Minibinder variants against a DUF6471 domain-containing protein

Target, from Alphaproteobacteria (possibly one domain of the protein): MVICLEVHLPVKSKLKASPPPKPEARKSLEINVEYEKRAKDLLRAMLKETENDYEALAEKLNAMGIEISARGLENKISRGGFSAAFLLQCREALNLPPLA

Starting binder, 90 residues: MSDAERIDMALFMIFVRYFERADDLRRGARSREAMLALFRDLERDADSLLRFIDRDAEAESEEERREIAELRRMLLRLRAGIRRIIRRLS

Predicted structure:
């Protein structure tokens, strides 16, 4: 119920089972893909705004103790399956405000 | 899917919306009243997720309990940022 905000709750509240997707589950996957794309766009905009490329960001992340190569970073961003924590780490690495 | 995963997904979506709206605010892309309404929507969603964490979420392991606690801390920081923007726009 609480997760009903703007998050579509097609994912089962029962949690652990991984049955074949239901139609509602497929819509949930589509909204996840949309948010992944939007997150990729945000990260790319962050790089453009700070005048950094993937190599520079990877170097900064490594300086923070986050081990990732520039190619690994590019692959991670390209796939779009990164967490809120990763997005915040990237903002910190780029000296952007963590939360405005 | 676990409650930690549900919380993570919900928090991720709020973060995406937050940064998009923060960018709009910085660029002056919308009126003050439109921006205020958009950030009040985020506050409602953050509050609802926090209530789920505090009242309904169940950890199945000690590791999951720690994950949920970390997500809760991130959510509280996000909500504080949202509220700061709302105060500034009000």
């Amino acid at each position: 119920m609480v997760i009903c905000l703007e998050v579509h709750l097609p994912v089962k509240s029962k949690l652990k089972a991984s049955p074949p997707p239901k139609p509602e589950a497929r819509k949930s996957l589509e909204i996840n893909v949309e948010y992944e794309k939007r997150a990729k766009d945000l990260l790319r905009a962050m790089l453009k705004e700070t005048e950094n490329d993937y190599e520079a960001l990877a170097e900064k992340l490594n300086a923070m103790g986050i081990e990732i190569s520039a190619r690994g970073l590019e692959n991670k961003i390209s796939r779009g399956g990164f967490s809120a924590a990763f997005l915040l780490q990237c903002r910190e690495a780029l000296n952007l405000p963590p939360l405005a | 899917m676990s409650d930690a995963e549900r919380i993570d997904m919900a928090l991720f979506m709020i973060f995406v919306r937050y940064f998009e709206r923060a960018d709009d605010l910085r660029r002056g892309a919308r009126s003050r009243e439109a921006m205020l309404a958009l950030f009040r929507d985020l506050e409602r969603d953050a509050d609802s997720l926090l209530r789920f964490i505090d009242r309904d979420a169940e950890a199945e392991s000690e590791e999951e309990r720690r994950e949920i606690a970390e997500l809760r801390r991130m959510l509280l920081r996000l909500r504080a940022g949202i509220r700061r923007i709302i105060r500034r726009l009000s």

The site centres on two helical stretches of the target, one bearing Asn32, Tyr35, Arg38, Ala39 and Leu42, the other Ala84, Ala85, Leu87, Leu88 and Arg91. Target loops add Phe82, Ser83 and Pro98 through Ala100. The starting binder lays its first helix across this surface, with further contacts from its third.

All structures here are model-generated, and all effects on binding are predicted from them rather than measured. Each variant is made from, and compared with, the baseline, the best design up to that point.

1. The first variant puts tyrosine in place of binder Phe12, which lies against target Tyr35, Ala39, Phe82 and Ser83, and asparagine in place of Arg84, which grazes target Leu99 and Ala100. By the model it is less likely to bind, so the baseline stands. The binder shifts, Tyr12 lacks the Ser83 contact, and Asn84 holds nothing steadily. An enlarged ring may fit poorly here, though the swaps are not separated.

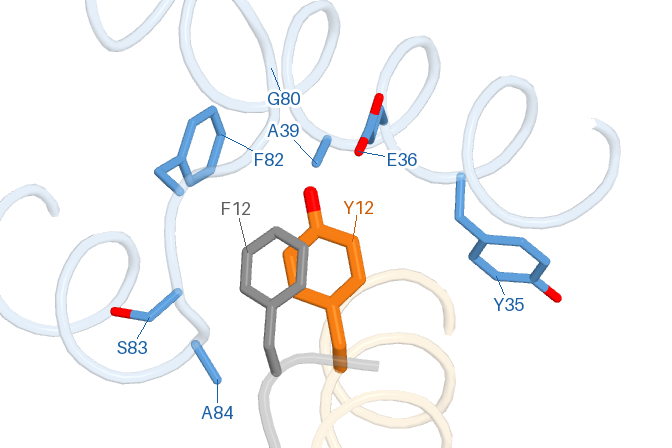
Tyrosine in place of Phe12 near target Tyr35, Ala39, Phe82 and Ser83, with the old side chain gray, the new one orange and target residues blue. Each close-up shows one of several predicted models, with close polar atoms joined by dashes; a bond that most other predictions lack is treated as absent in the text.

2. Leucine goes in place of binder Met13, which rests on target Ile31 and Tyr35, and lysine in place of Arg77, which just reaches target Leu99. Predicted binding becomes far less likely, and both swaps are dropped. No reliable pose emerges. Branched leucine might fit worse than flexible methionine, but there are no contacts to confirm this or to clear the lysine.

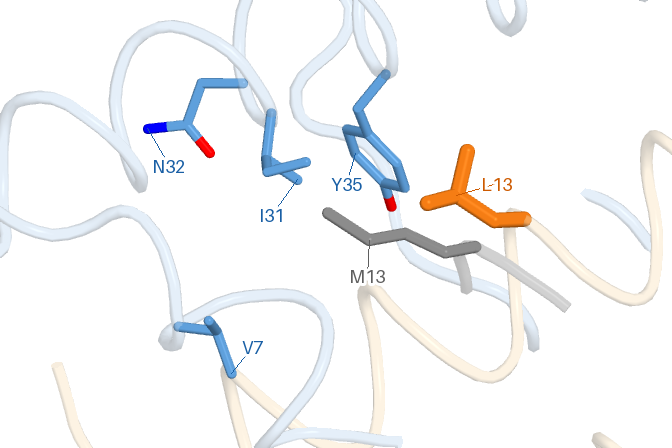
Leucine in place of Met13, with target Ile31, Asn32 and Tyr35.

3. This variant has valine in place of binder Ala10, which has no stable target contact, and phenylalanine in place of Met13, beside target Ile31 and Tyr35. The model finds it less likely to bind, leaving the baseline as it is. Phe13 keeps both neighbours and adds target Asn32, while Val10 stays free. The pose moves and binder Phe19 loses target Leu88, so the ring may gain its contact at a cost elsewhere.

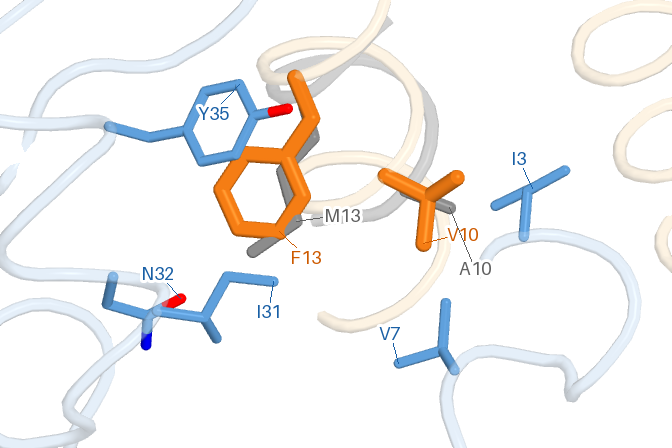
Phenylalanine in place of Met13 and valine in place of Ala10, with target Val7, Ile31, Asn32 and Tyr35.

4. The same binder positions take leucine in place of the unengaged Ala10 and glutamine in place of Met13, the neighbour of target Ile31 and Tyr35. This pair is more likely to bind, by the model, and becomes the baseline. In an adjusted pose, Gln13 lies on Tyr35 alone and Leu10 has no steady partner. An unbranched polar side chain may suit this spot near target Asn32, although leucine could also help by stabilising the helix.

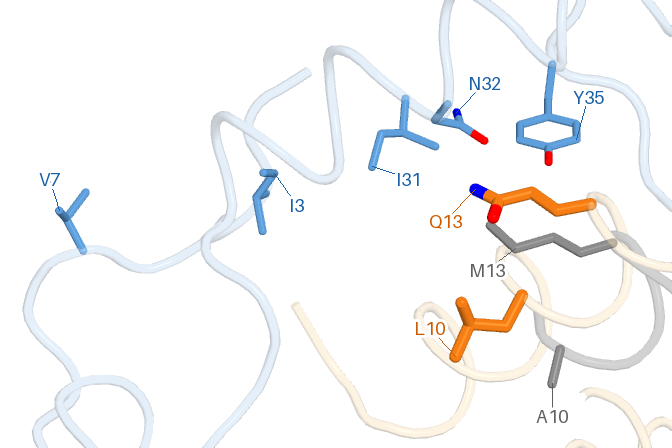
Glutamine in place of Met13 and leucine in place of Ala10, with target Val7, Ile31, Asn32 and Tyr35.

5. Threonine is tried in place of binder Met9, which leans on target Asn32. The predicted chance of binding is about the same, and methionine stays. Thr9 only brushes Asn32, and as the pose shifts, binder Arg84 loses the baseline's hydrogen bond to the backbone of target Leu99. Neither interaction appears essential.

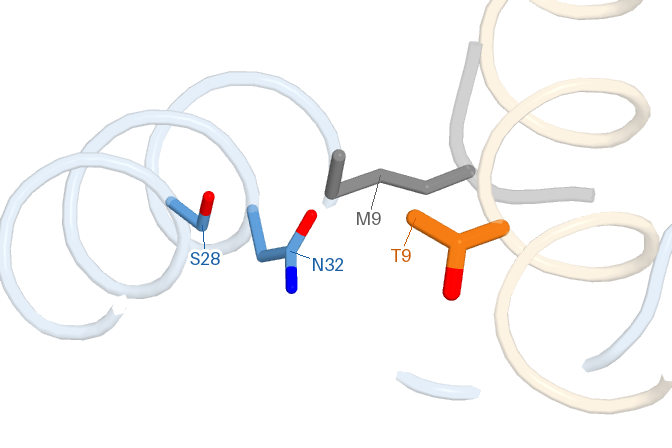
Threonine in place of Met9, with target Ser28 and Asn32.

6. Here phenylalanine stands in place of binder Arg27 and arginine in place of Glu58, a loop residue; neither original steadily touches the target. The model rates binding about as likely as before, so neither is kept. The new residues are equally unengaged, which probably explains the indifference. Binder Arg84 again loses its bond to target Leu99 in a shifted pose.

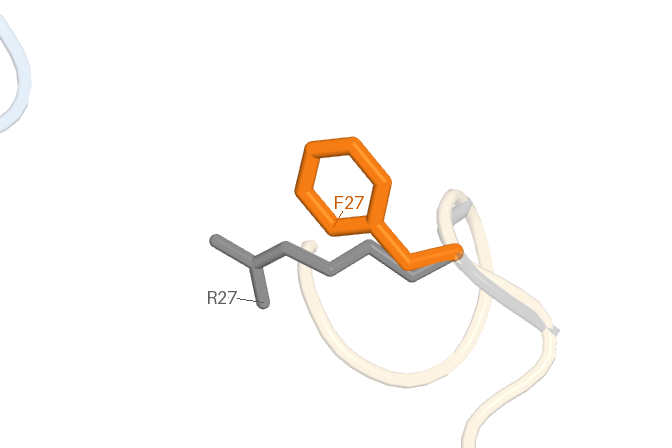
Phenylalanine in place of Arg27, with the old binder overlaid on the new pose and no target residue near enough to draw.

7. Tryptophan goes in place of binder Arg84, the third-helix residue hydrogen-bonded to the backbone of target Leu99. Binding is about equally likely in the prediction, and the baseline holds. The pose moves and Trp84 finds no lasting partner. The arginine's bond seems dispensable, which makes Tyr12 the likelier cause of the decline in variant 1.

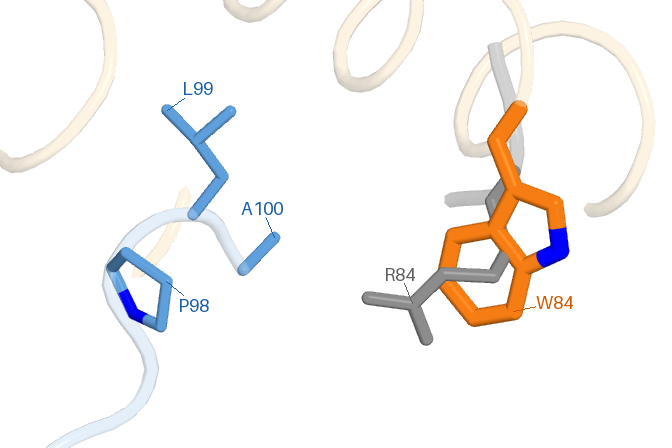
Tryptophan in place of Arg84, with target Pro98, Leu99 and Ala100.

8. Asparagine is put in place of binder Glu20, which forms a salt bridge with target Arg38 and lies against Leu42. This variant is much less likely to bind, by the model, and is discarded. It yields no trustworthy pose. Asparagine is shorter, neutral and less comfortable in a helix, so losing the charge pair with Arg38 is a plausible cause, though not the only one possible.

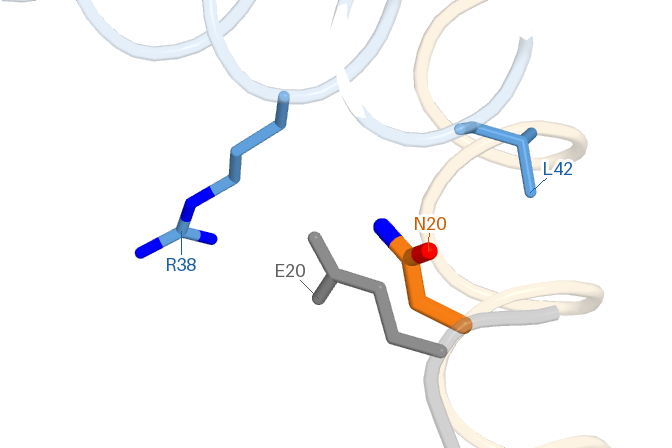
Asparagine in place of Glu20, with target Arg38 and Leu42.

9. The next swap is glutamate in place of binder Phe19, whose ring sits among target Leu42, Leu87, Leu88, Arg91 and Leu99. The model makes binding less likely, so phenylalanine remains. Glu19 forms a salt bridge with Arg91 and retains Leu42 but loses the other leucines, and binder Arg26 loses its bridge to target Glu49. A new charge pair apparently cannot repay leaving this hydrophobic patch uncovered.

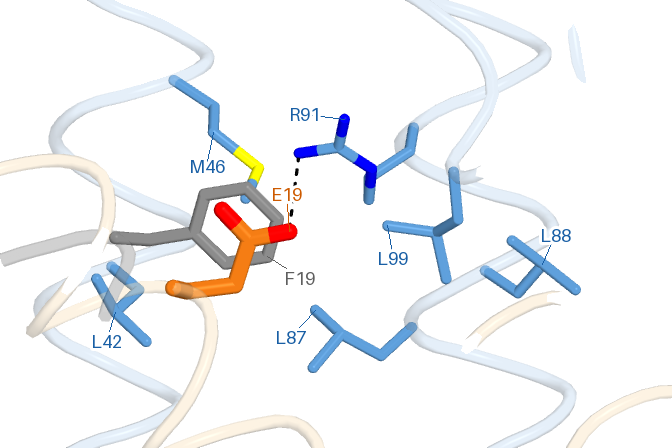
Glutamate in place of Phe19, with target Leu42, Leu87, Leu88, Arg91 and Leu99.

10. This variant combines asparagine in place of binder Asp8, which skims target Ser83 and Ala84, with glutamate in place of Tyr18, which rests on target Leu99. It is far less likely to bind in the model and is set aside. Asn8 grazes Ala84, while Glu18 keeps Leu99 and pairs with target Arg91. However, the pose shifts and binder Val16 comes away from target Arg38, Ala39 and Leu42. That lost packing may outweigh the salt bridge, and either swap could be responsible.

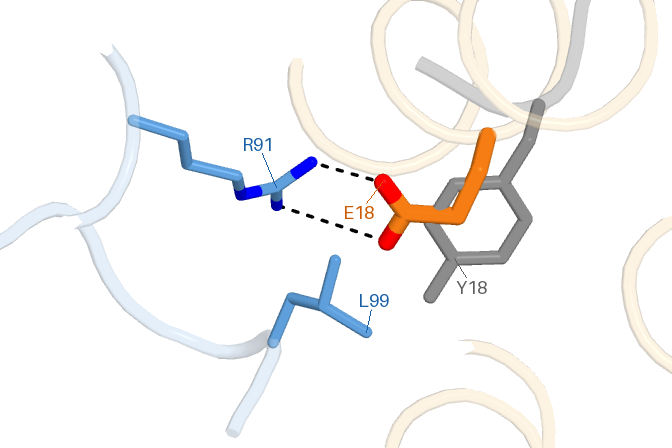
Glutamate in place of Tyr18, with target Arg91 and Leu99.

11. Threonine goes in place of binder Phe12, which in this baseline contacts target Tyr35, Glu36, Ala39, Phe82 and Ser83. By the model the variant is far more likely to bind, and it takes over as baseline. Thr12 touches target Ala84 and hydrogen-bonds to its backbone. Binder Asp8 also bonds to that backbone and meets Ser83, and binder Leu11 settles on Ala84. Some contacts go, including binder Val16 with target Tyr35. A small side chain probably lets the helix seat closely against Ser83 and Ala84, which would also account for tyrosine's poor showing.

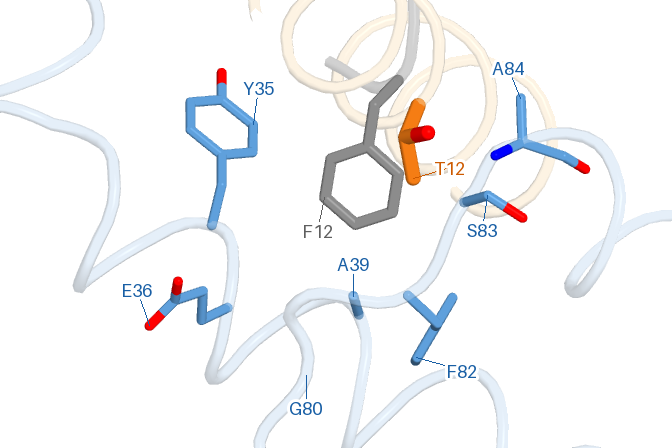
Threonine in place of Phe12, with target Tyr35, Ala39, Phe82, Ser83 and Ala84.

12. Lysine is tried in place of binder Arg6, now without a steady contact, along with arginine in place of Leu11, which lies on target Ala84. The modelled likelihood of binding falls sharply, and the baseline is retained. No dependable pose is found. A long, charged residue pressed against the small, nonpolar Ala84 is the more natural suspect, but the pair leaves this unproven.

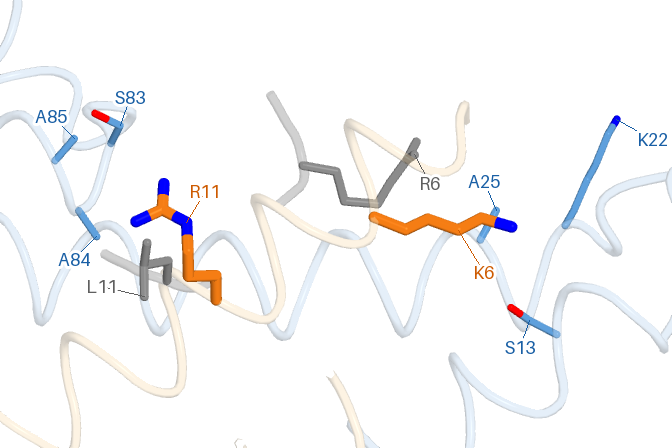
Arginine in place of Leu11 and lysine in place of Arg6, with target Lys22, Ala25, Ser83, Ala84 and Ala85.

13. Valine goes in place of binder Leu10, which has no regular partner on the target. The model sees about the same chance of binding, and leucine is kept. Val10 is also unengaged, though the pose moves. This tolerance suggests that position 13 accounts for the difference between variants 3 and 4.

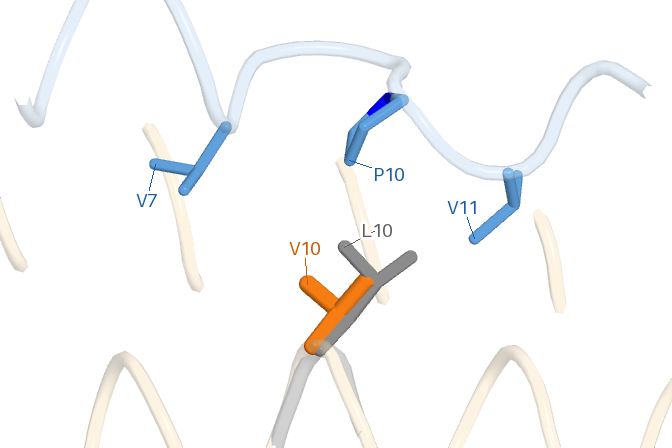
Valine in place of Leu10, with the old binder overlaid on the new pose, near target Val7, Pro10 and Val11.

14. The swaps are isoleucine in place of the unengaged binder Arg6 and phenylalanine in place of Tyr18, which touches target Leu99 and hydrogen-bonds to the backbone of Ala100. Together they make predicted binding less likely and are not adopted. Ile6 grazes target Ala25, and Phe18 keeps Leu99 but has no hydroxyl for the bond. The pose shifts, and binder Thr12 no longer packs against target Ala84. The missing hydroxyl may explain the decline, though isoleucine could contribute.

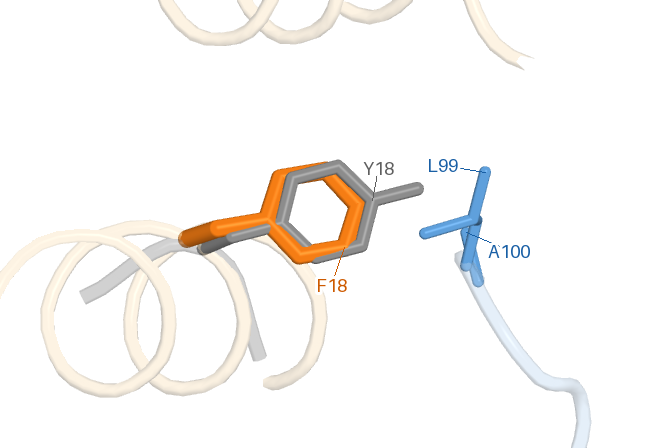
Phenylalanine in place of Tyr18, with target Leu99 and Ala100.

15. Glutamate is put in place of binder Arg17, which lies along target Tyr35. Binding is neither clearly more nor less likely, by the model, so arginine stays. In a shifted pose Glu17 trades the ring contact for a salt bridge with target Arg38. The two may be of similar worth, perhaps because binder Glu20 already offers Arg38 an acid.

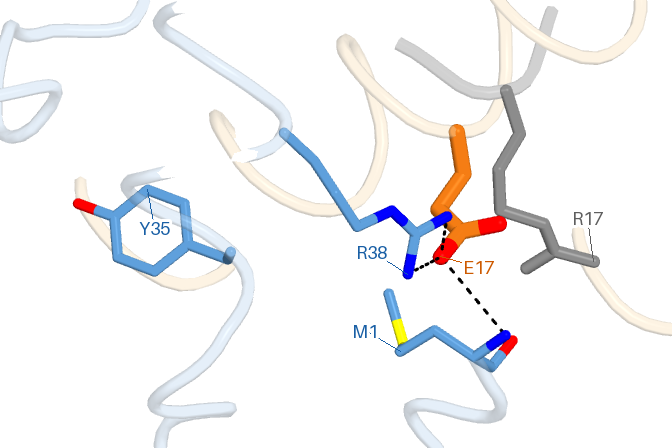
Glutamate in place of Arg17, with target Tyr35 and Arg38.

16. This variant has glutamine in place of binder Met1, which makes no steady contact, and valine in place of Thr12, which touches target Ala84 and bonds to its backbone. The model judges it more likely to bind, and both swaps enter the baseline. Gln1 stays free, while Val12 lies against Ser83 and Ala84. As the pose adjusts, binder Phe15 trades target Leu99 for Leu87, Val16 trades target Leu42 for Tyr35, and Tyr18 moves its backbone bond from target Ala100 to Leu99. Valine resembles threonine without the hydroxyl, so compact shape seems to matter more than that hydrogen bond, although Gln1 is not tested separately.

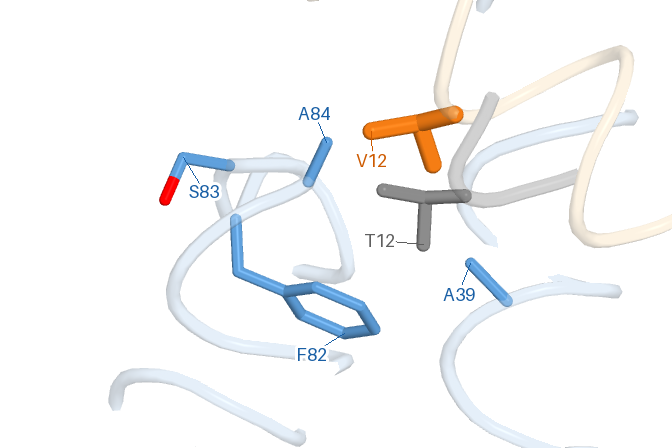
Valine in place of Thr12, with target Ala39, Phe82, Ser83 and Ala84.

17. Tryptophan goes in place of binder Asp56, a second-helix residue in faint contact with target Lys14. The computed likelihood of binding hardly moves, and the swap is not kept. The pose shifts and Trp56 lies against target Ser13 and Lys14. Packing on this polar, possibly mobile loop seems to add little.

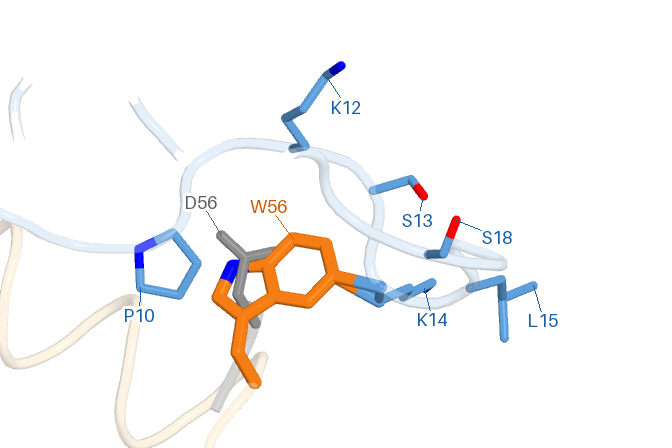
Tryptophan in place of Asp56, with target Lys12, Ser13, Lys14 and Leu15.

18. Valine is tried in place of binder Ser48, which touches target Pro20, with aspartate in place of Glu58, which just reaches target Lys12. The variant is about as likely to bind as the baseline, by the model, and does not replace it. After a shift in pose, Val48 grazes target Leu9 and Asp58 has no stable contact. These outlying interactions appear to carry little weight.

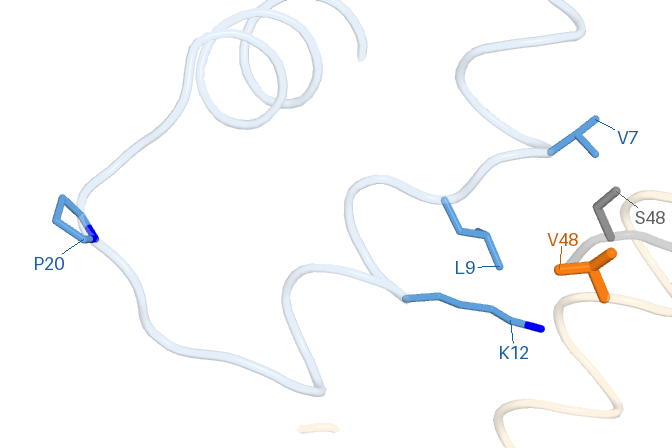
Valine in place of Ser48, with target Val7, Leu9, Lys12 and Pro20.

19. Methionine goes in place of both binder Val16, which sits against target Tyr35, Arg38 and Ala39, and Leu78, which brushes target Leu99. The prediction is that binding is less likely, so the baseline stays. Met16 exchanges Arg38 for Leu42, and Met78 rests on Leu99. The pose shifts, costing binder Gln13 its hydrogen bond to target Asn32, Arg17 its contact with Tyr35, and Phe19 its contact with Leu42. The longer Met16 may crowd the helix out of position, though Met78 cannot be excluded.

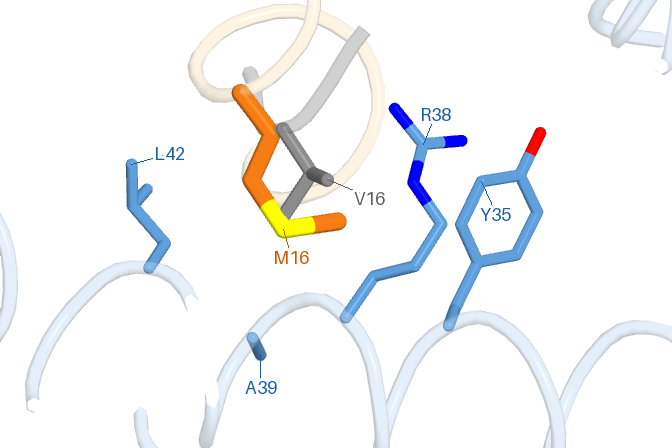
Methionine in place of Val16, with target Tyr35, Arg38, Ala39 and Leu42.

The best design overall is variant 16: QSDAERIDMLLVQIFVRYFERADDLRRGARSREAMLALFRDLERDADSLLRFIDRDAEAESEEERREIAELRRMLLRLRAGIRRIIRRLS

It differs from the start by Gln1, Leu10, Val12 and Gln13. By the model it is far more likely to bind, and its interface is predicted with confidence.

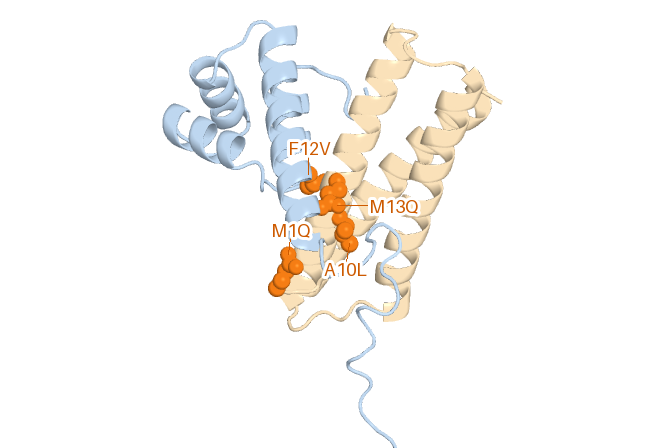
The final complex, with the target pale blue, the binder pale orange and side chains that differ from the start as orange spheres.

The predictions favor a first helix that seats closely on target Ser83 and Ala84. The clearest preference is for a compact residue at binder position 12, valine or threonine rather than an aromatic ring. Beside it, binder Asp8 bonds to the Ala84 backbone and Leu11 covers Ala84. Further along, the favored design uses binder Phe15 and Phe19 to cover the hydrophobic surface of target Leu42, Leu87, Leu88 and Leu99, with Met74 reaching target Ala84, Ala85 and Leu88 from the third helix.

The model also favors an acid at binder position 20, opposite target Arg38. On weaker evidence from paired swaps, it prefers Gln13 by target Asn32 and Tyr35, a small Val16 against target Tyr35 and Ala39, and Tyr18 bonding to the backbone around target Leu99.

The predictions argue against giving up the aromatic rings at binder positions 18 and 19 for salt bridges with target Arg91 and, more tentatively, against arginine at 11 or bulk at 13 and 16. The swaps tried at binder positions 9, 17, 27, 48, 56 and 58, like tryptophan at 84 and valine for leucine at 10, leave predicted binding about the same.